# Tuning a minibinder against a fish C1q domain-containing protein

The binder covers a face of β-strands and neighboring loops on a C1q domain-containing protein from Cypriniformes. This surface mixes aliphatic and aromatic side chains with charged groups and exposed backbone.

The target sequence, possibly a single domain of the protein: MFIAQKIAFSAGLLACGSGHTGPVDYKKTLEYKKVISNIGNAYDPDTGVFTAPVKGVYYFRFYAHSHSGNQMGVSLLKNTQVQVSVYFWKPTTNGNASNGVVLTLEPGDRVYTELWENCWVFDNERSYTSFSGFMIFPL

The starting binder, 80 residues long: SQKEETIKNLIILLIILLKEAYDDYKNFKDYKKKDKDPDEKGFGNGVDLMKMSDDEVLSFFIGLALANFLAALKIFLDSQ

Structure prediction before any mutation:
């Protein structure tokens, strides 16, 4: 593992099968159910939320796969505040989007992704839609 | 020591960020090559990449990677 050895996770959206999540008419926290790694157990697949166990500087990245037929939009949030987002508006073909951000977190701070209302994402066994993070160093 | 471990992690972070920037650039180039509706809006972090040249897209992703790295580095240096 070439990232921090104490706190890190990677998870794909769908634990099995293939399909879209959404569209729904509300903002939906994405629950990445296919846990690839969860060192330090700070990511909870039942909620989709990473909770910082220690004060530190962390890096987070997420990938979102879009099929044509509906718009795709996903944001990464710290607590209640949007940090970074990706989107495809009226896509005519399949595509991948991703974004990442360095965050300083206090213990108990929550980081998660949120599907925009009336948007969708696609995933299958290849984990096209995924969420990962790790602590770079504690403070 | 904690300092040595942090420096190692920052080097690893830079490598990850640069790889991710190049992968994002390649993914966007591949997306642009596909048949597209002229009304389609671009993918972006608030920036319309569909209006950029390939060189501008690469610079955008590299710039984002460097901004993230420098943010982490500054916090580390300020904590010394």
């Amino acid at each position: 593992m070439f990232i921090a050895q104490k706190i890190a996770f990677s998870a794909g959206l769908l634990a099995c099968g293939s399909g879209h999540t959404g569209p729904v008419d509300y903002k939906k926290t994405l629950e990445y159910k296919k846990v690839i790694s969860n060192i330090g157990n700070a990511y909870d697949p039942d909620t989709g939320v990473f909770t910082a166990p220690v004060k530190g500087v962390y890096y987070f990245r997420f990938y979102a796969h879009s099929h044509s037929g509906n718009q795709m939009g996903v944001s990464l949030l710290k607590n209640t505040q949007v940090q970074v987002s990706v989107y495809f508006w009226k896509p005519t073909t399949n595509g991948n989007a991703s974004n990442g951000v360095v965050l300083t977190l206090e213990p108990g701070d929550r980081v998660y992704t949120e599907l925009w209302e009336n948007c969708w994402v696609f995933d299958n066994e290849r984990s096209y839609t995924s969420f990962s993070g790790f602590m770079i160093f504690p403070l | 020591s904690q300092k040595e471990e942090t420096i190692k992690n920052l080097i690893i972070l830079l490598i990850i960020l640069l790889k991710e920037a190049y992968d994002d650039y390649k993914n966007f180039k591949d997306y642009k090559k596909k048949d597209k509706d002229p009304d389609e809006k671009g993918f972006g972090n608030g920036v319309d990449l569909m209006k950029m040249s390939d060189d501008e897209v690469l610079s955008f992703f590299i710039g984002l990677a460097l901004a993230n790295f420098l943010a982490a580095l500054k916090i580390f240096l300020d904590s010394q």

The binder meets the target with two helices and, between them, loops and a short strand. All structures and outcomes here are computed by a model that judges predicted interfaces, and none is measured. Each step makes one or two mutations in the parent sequence, meaning the best binder so far.

## The helices and the connecting loop

Step 1. Binder N68, in helix 2, hydrogen-bonds to the backbone of target G100 and V102 and rests against V101 and V102. What does N68Y do?

Result: Predicted binding is sharply reduced. The tyrosine still meets both valines but makes neither hydrogen bond, and binder Y31 and E40 lose some contact with the target loop around T92. A bulky ring is probably a poor substitute for a small amide that pairs with backbone.

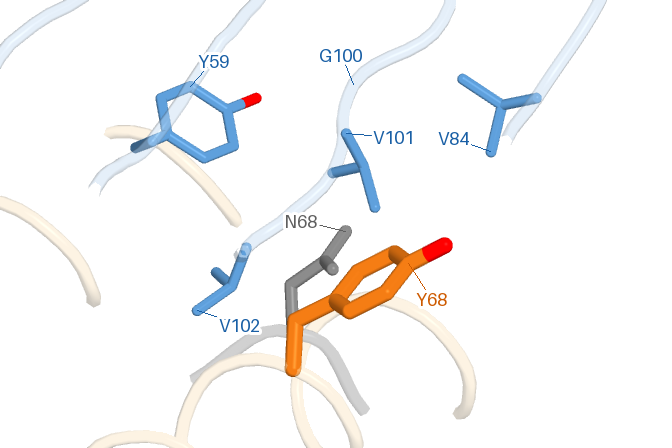
N68Y beside target G100, V101 and V102, with the old side chain in gray, the new one in orange and target residues in blue. Only one of the repeated predictions is pictured each time, with dashes for its possible hydrogen bonds; some don't hold up in repeat predictions, and the text doesn't count them.

Step 2. Binder K34, in helix 1, touches target T93 and bonds to the N94 backbone, while binder I75, in helix 2, lies against target V57, F137 and L139. How does K34N+I75M fare?

Result: Predicted binding is about unchanged, and the parent sequence stays. N34 only grazes target T93, and M75 lies against target V57 and T104. Binder D35 takes over from E40 in bonding to target T92, so gains may offset losses.

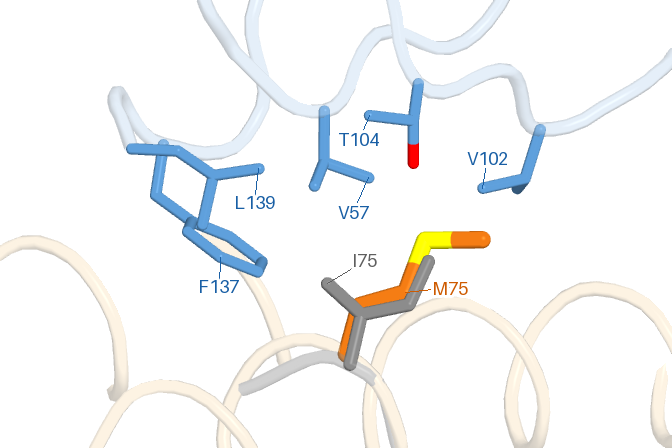
I75M among target V57, T104, F137 and L139.

Step 3. In the binder's loop, D37 leans on target T92. Does lengthening it with D37E matter?

Result: The mutation is predicted to be tolerated, but is not kept. E37 hardly reaches T92, and binder D35 again replaces E40 as that threonine's hydrogen-bond partner. The loop seems to have more than one workable arrangement.

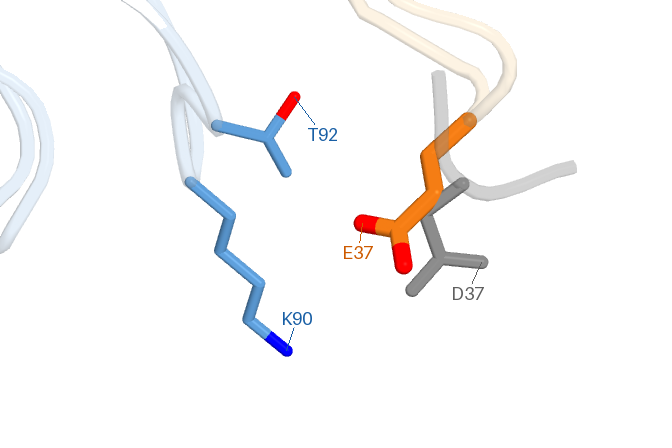
D37E near target K90 and T92, with the old binder overlaid on the new pose.

## The hydrophobic face of helix 1

Step 4. Binder L13 sits against target Y59 and I136. What follows from L13Y?

Result: It underperforms badly in silico. The tyrosine keeps both partners and adds target V102 and F134, while binder Q2 loses target P138. Despite the extra contacts, the larger ring may crowd the site or bury its hydroxyl unfavorably.

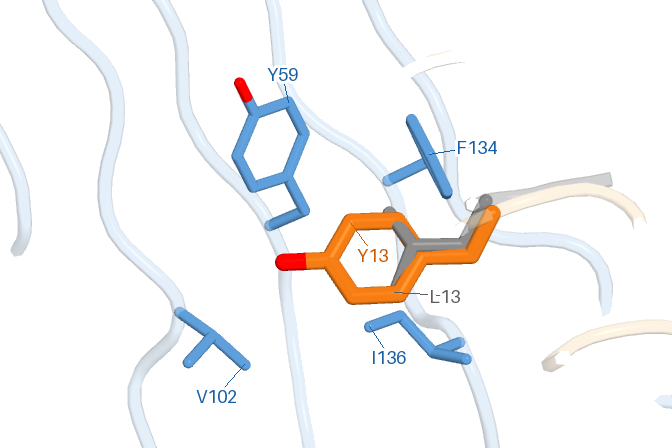
L13Y with target Y59, V102, F134 and I136.

Step 5. Binder I12 has no consistent target contact, unlike its neighbor L13 on target Y59 and I136. What about I12L+L13R?

Result: The pair is predicted to be severely damaging. The model cannot place this binder reliably, so its contacts are unknown. A charge in a hydrophobic patch is the likely cause, although the two mutations are not tested separately.

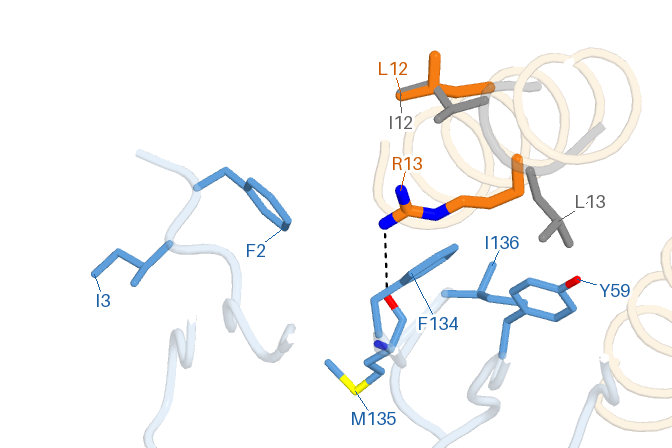
I12L+L13R near target Y59, F134 and I136.

## Along both helices

Step 6. Binder L58, in helix 2, makes no lasting contact with the target. What is the effect of L58F?

Result: Predicted binding is improved, and L58F enters the parent sequence. F58 has no regular target partner either, but binder N27 gains a hydrogen bond to the backbone of target N96. The benefit may be indirect, perhaps through the binder's internal packing.

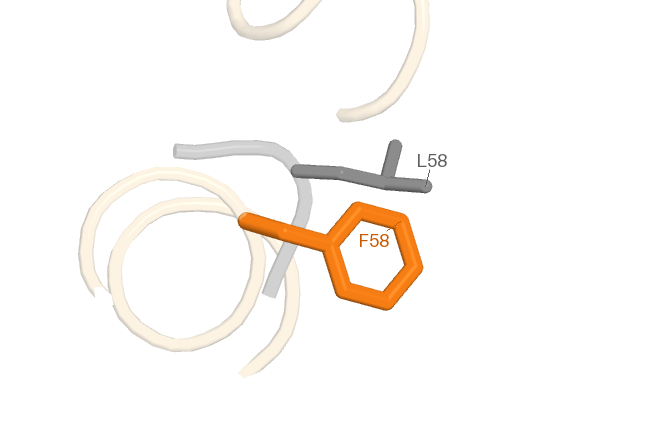
L58F, with no target residue near enough to be drawn.

Step 7. In this parent sequence, binder N68 touches target V102 and bonds to its backbone. How does N68Q, with the same amide one carbon farther out, compare?

Result: It is computed to be strongly unfavorable. The glutamine still touches V102 but bonds to the target G100 backbone instead. Binder N27 loses its new bond and Y31 loses target G95, suggesting that the extra length disturbs how the binder sits.

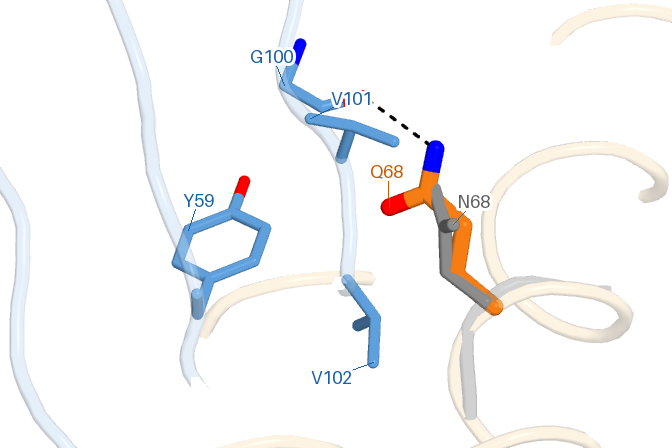
N68Q beside target G100, V101 and V102.

Step 8. Binder Y31, in helix 1, nestles among target F88, T93 and G95. What happens with Y31N?

Result: The mutation is expected to hurt greatly. The asparagine holds no consistent target contact, and binder E40 loses a hydrogen bond to target T92. A large ring is probably needed to span the target's strand and loop here.

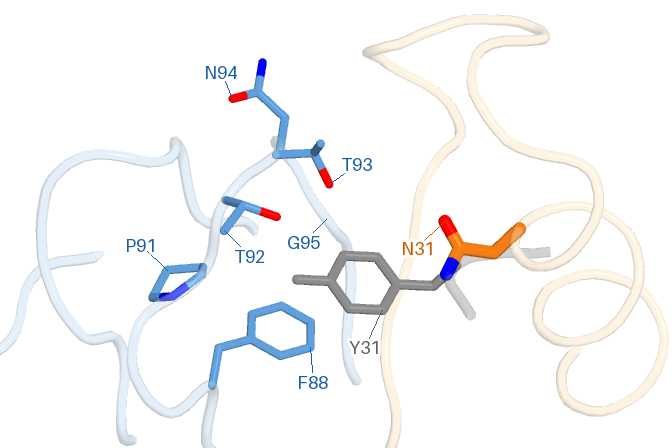
Y31N with target F88 and the loop from P91 to G95.

## Over the target's central strands

Step 9. Binder N45, just past the short strand, shares a backbone-to-backbone hydrogen bond with target S85. What does N45Q change?

Result: It performs about the same in silico and is not carried forward. The glutamine gives up that bond, touches target V86 and N99, and bonds to the S98 backbone. This looks like an even trade.

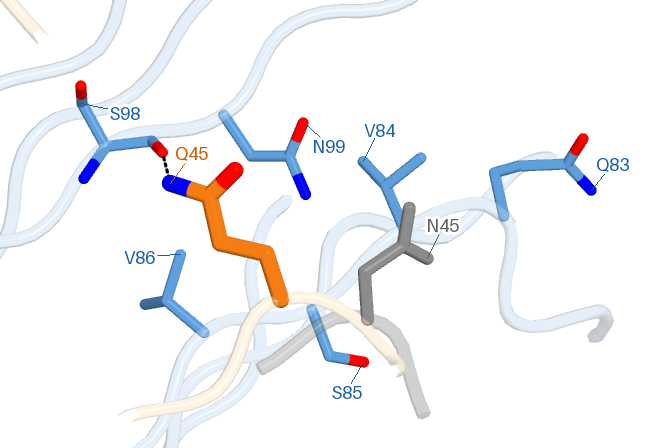
N45Q near target S85, V86, S98 and N99.

Step 10. Binder A72, in helix 2, lies just within reach of target V57, V102, I136 and F137. How does the larger side chain of A72M do?

Result: Predicted binding is greatly reduced. No dependable bound arrangement emerges, so contacts cannot explain the loss. Plausibly, the helix passes so close to the target that methionine has no room.

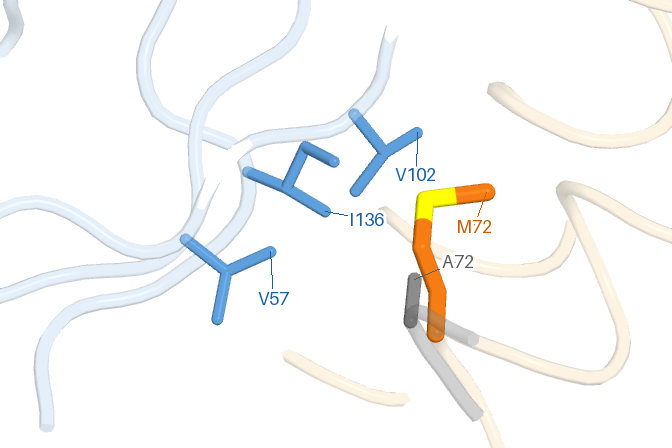
A72M facing target V57, V102 and I136.

Step 11. Binder L13 still rests on target Y59 and I136. What comes of L13M, which keeps the position hydrophobic?

Result: This is computed to be highly unfavorable. Methionine touches the same residues, so the local contacts give no explanation, though binder N27 and Y31 lose contacts farther away. Together with the tyrosine and arginine variants, this suggests a site suited to leucine's compact, branched shape.

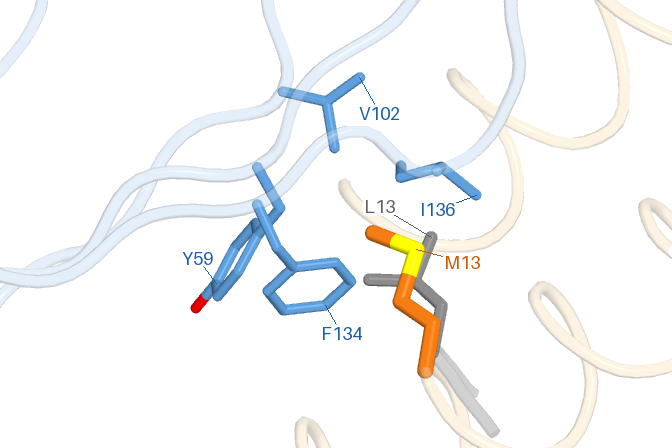
L13M with target Y59, V102, F134 and I136.

Step 12. Binder N68 meets target V102 and bonds to its backbone. What does N68L, similar in size but nonpolar, do?

Result: It underperforms the parent sequence in silico. Leucine touches target V101 and V102 but cannot offer a side-chain hydrogen bond, probably leaving target backbone without a partner. The contacts do not show why the penalty is milder than for glutamine.

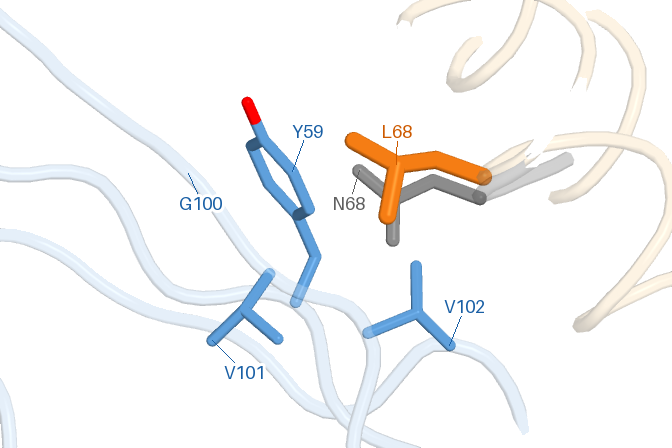
N68L beside target G100, V101 and V102.

Step 13. Binder E20, in helix 1, forms a salt bridge with target R61 and a hydrogen bond with Y59. How does E20R fare?

Result: The reversal is predicted to be very damaging. R20 finds a hydrogen bond to target Y63, but loses both original bonds and puts a positive charge beside R61. Replacing attraction with repulsion likely outweighs the new bond.

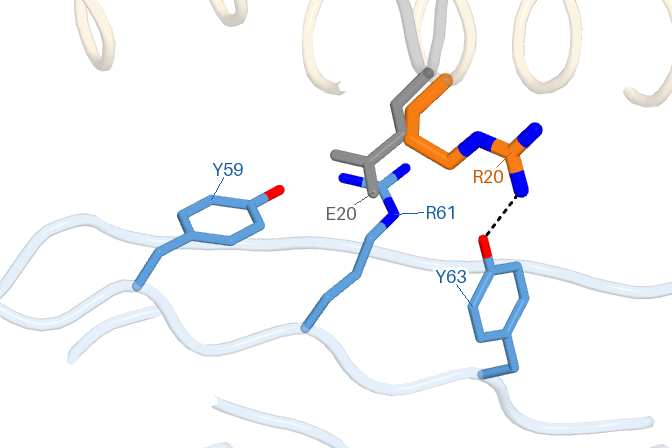
E20R with target Y59, R61 and Y63.

## The short strand and its surroundings

Step 14. Binder F43 pairs its backbone with that of target Y87 and touches F88 and A97. What is the effect of F43L?

Result: Predicted binding is essentially unchanged, so F43 stays. The leucine makes only slight contact with Y87, which suggests that the phenylalanine ring contributes little.

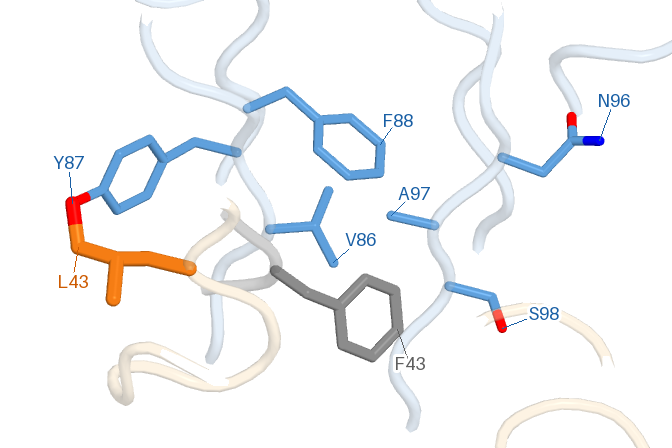
F43L near target Y87, F88 and A97.

Step 15. Binder D35, in the loop, grazes target T92, and binder G42, in the strand, skims target Y87 and F88. What does D35S+G42V do?

Result: The pair is expected to help, and both mutations join the parent sequence. V42 settles against target F88, while S35 only brushes target T92 and T93. Binder E40 and F43 gain packing with target T92 and Y87 respectively, though binder N27 loses its bond. Valine suits a β-strand and adds hydrophobic surface, a plausible reason, but neither mutation can be credited alone.

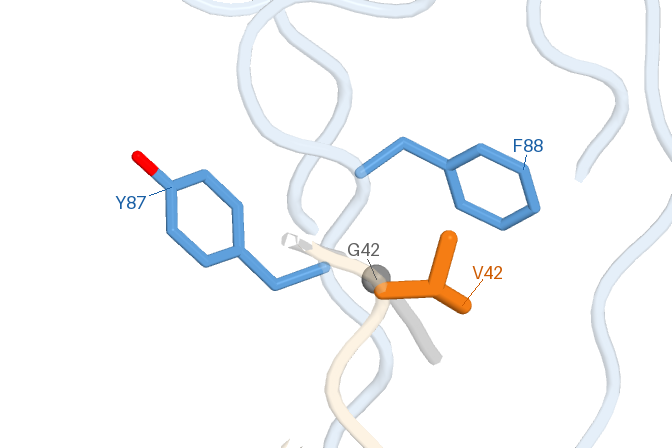
G42V beside target Y87 and F88.

Step 16. Binder G44, also in the strand, has only a glancing contact with target S85. How does G44V compare?

Result: It outperforms the parent sequence in silico and is carried forward. The valine merely skims target S85 and N99, so contacts do not explain the gain. Replacing flexible glycine with a β-branched residue may steady the strand.

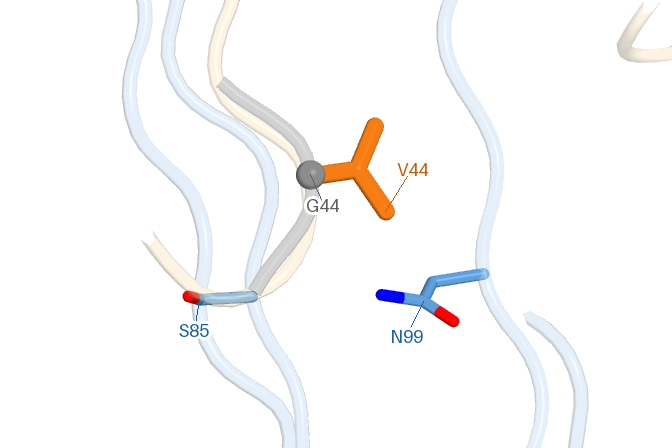
G44V near target S85 and N99.

Step 17. Binder K41 lies along target W89, and their backbones are hydrogen-bonded. What happens with K41M?

Result: It is computed to be neutral and is not adopted. Methionine preserves both interactions, and binder N27 regains its bond to target N96. Either long side chain can apparently cover the tryptophan, with or without a charge.

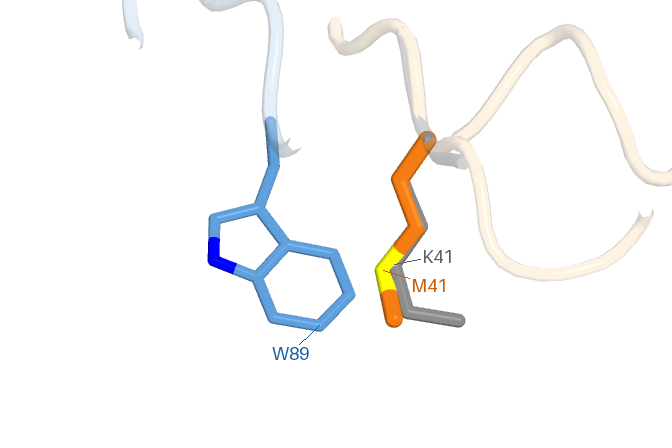
K41M against target W89.

Step 18. Binder K36, in the loop, bonds through its backbone to target T92, while binder F43 touches target Y87 and pairs with its backbone. What about K36D+F43Q?

Result: The pair is predicted to be tolerated, leaving the parent sequence as it is. D36 scarcely contacts T92, Q43 keeps both interactions with Y87, and binder D39 gains a salt bridge with target K90. As with leucine, position 43 seems not to need a ring.

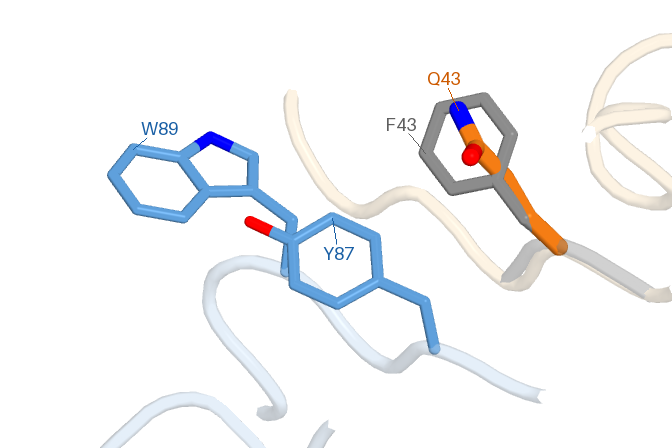
F43Q with target Y87 and W89.

Step 19. Binder V42 rests on target F88, and binder N68 bonds to the target G100 and V102 backbone while touching V101 and V102. How does V42W+N68F fare?

Result: Predicted binding is reduced, and neither mutation is kept. W42 reaches target F88 and A97, while binder Y31 loses F88 and bonds to the target T92 backbone. F68 touches both valines without any hydrogen bond. The missing bonds are a likely cause, given the other variants at 68, but the tryptophan may also compete with Y31 for F88.

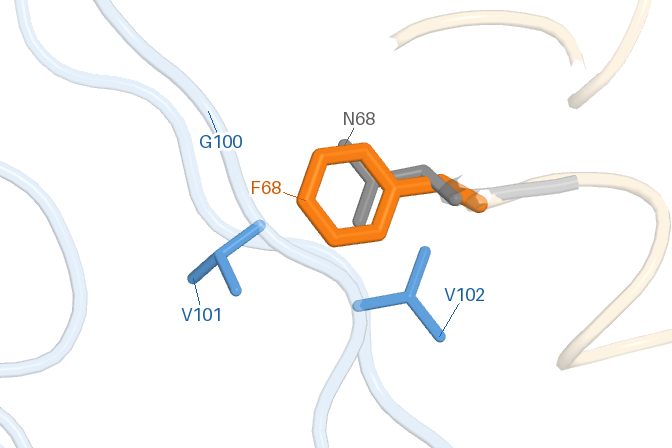
N68F beside target G100, V101 and V102.

## The whole interface

The best design carries D35S+G42V+G44V+L58F. Its predicted binding is greatly improved over the start, and its interface is modelled with confidence.

Its sequence: SQKEETIKNLIILLIILLKEAYDDYKNFKDYKKKSKDPDEKVFVNGVDLMKMSDDEVFSFFIGLALANFLAALKIFLDSQ

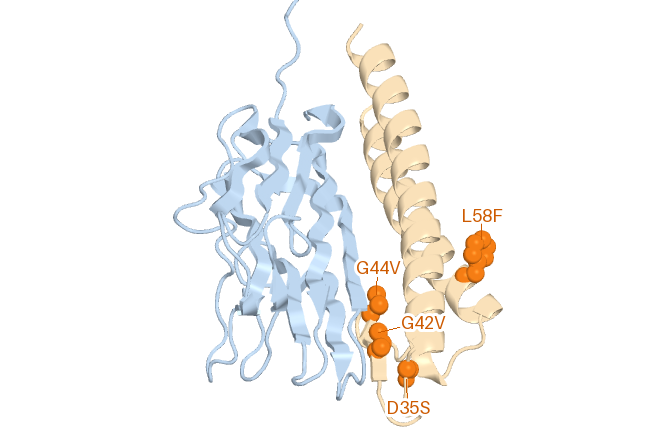
The final complex, with the target in pale blue, the binder in pale orange and side chains that differ from the start as orange spheres.

The predictions favor keeping a set of closely matched binder residues. These are a leucine at 13 against target Y59 and I136, a glutamate at 20 for target R61 and Y59, a tyrosine at 31 between target F88 and the adjoining loop, and an asparagine at 68 bonding to the target backbone at G100 and V102. Position 72 appears to need a small side chain.

They also favor valine over glycine in the binder strand that pairs with target Y87 and W89, at 44 on its own and at 42 in company with S35. Phenylalanine is preferred at 58, away from direct contact. Binder positions 34, 36, 37, 41, 43, 45 and 75 accept the replacements tried with little computed change.

The changes to avoid, by these predictions, are positive charge facing target R61, added bulk at binder 13 or 72, loss of the ring at 31, and nonpolar or aromatic side chains at 68. Even the conservative-looking L13M and N68Q are expected to hurt badly, so shape and reach seem to matter as much as chemical class.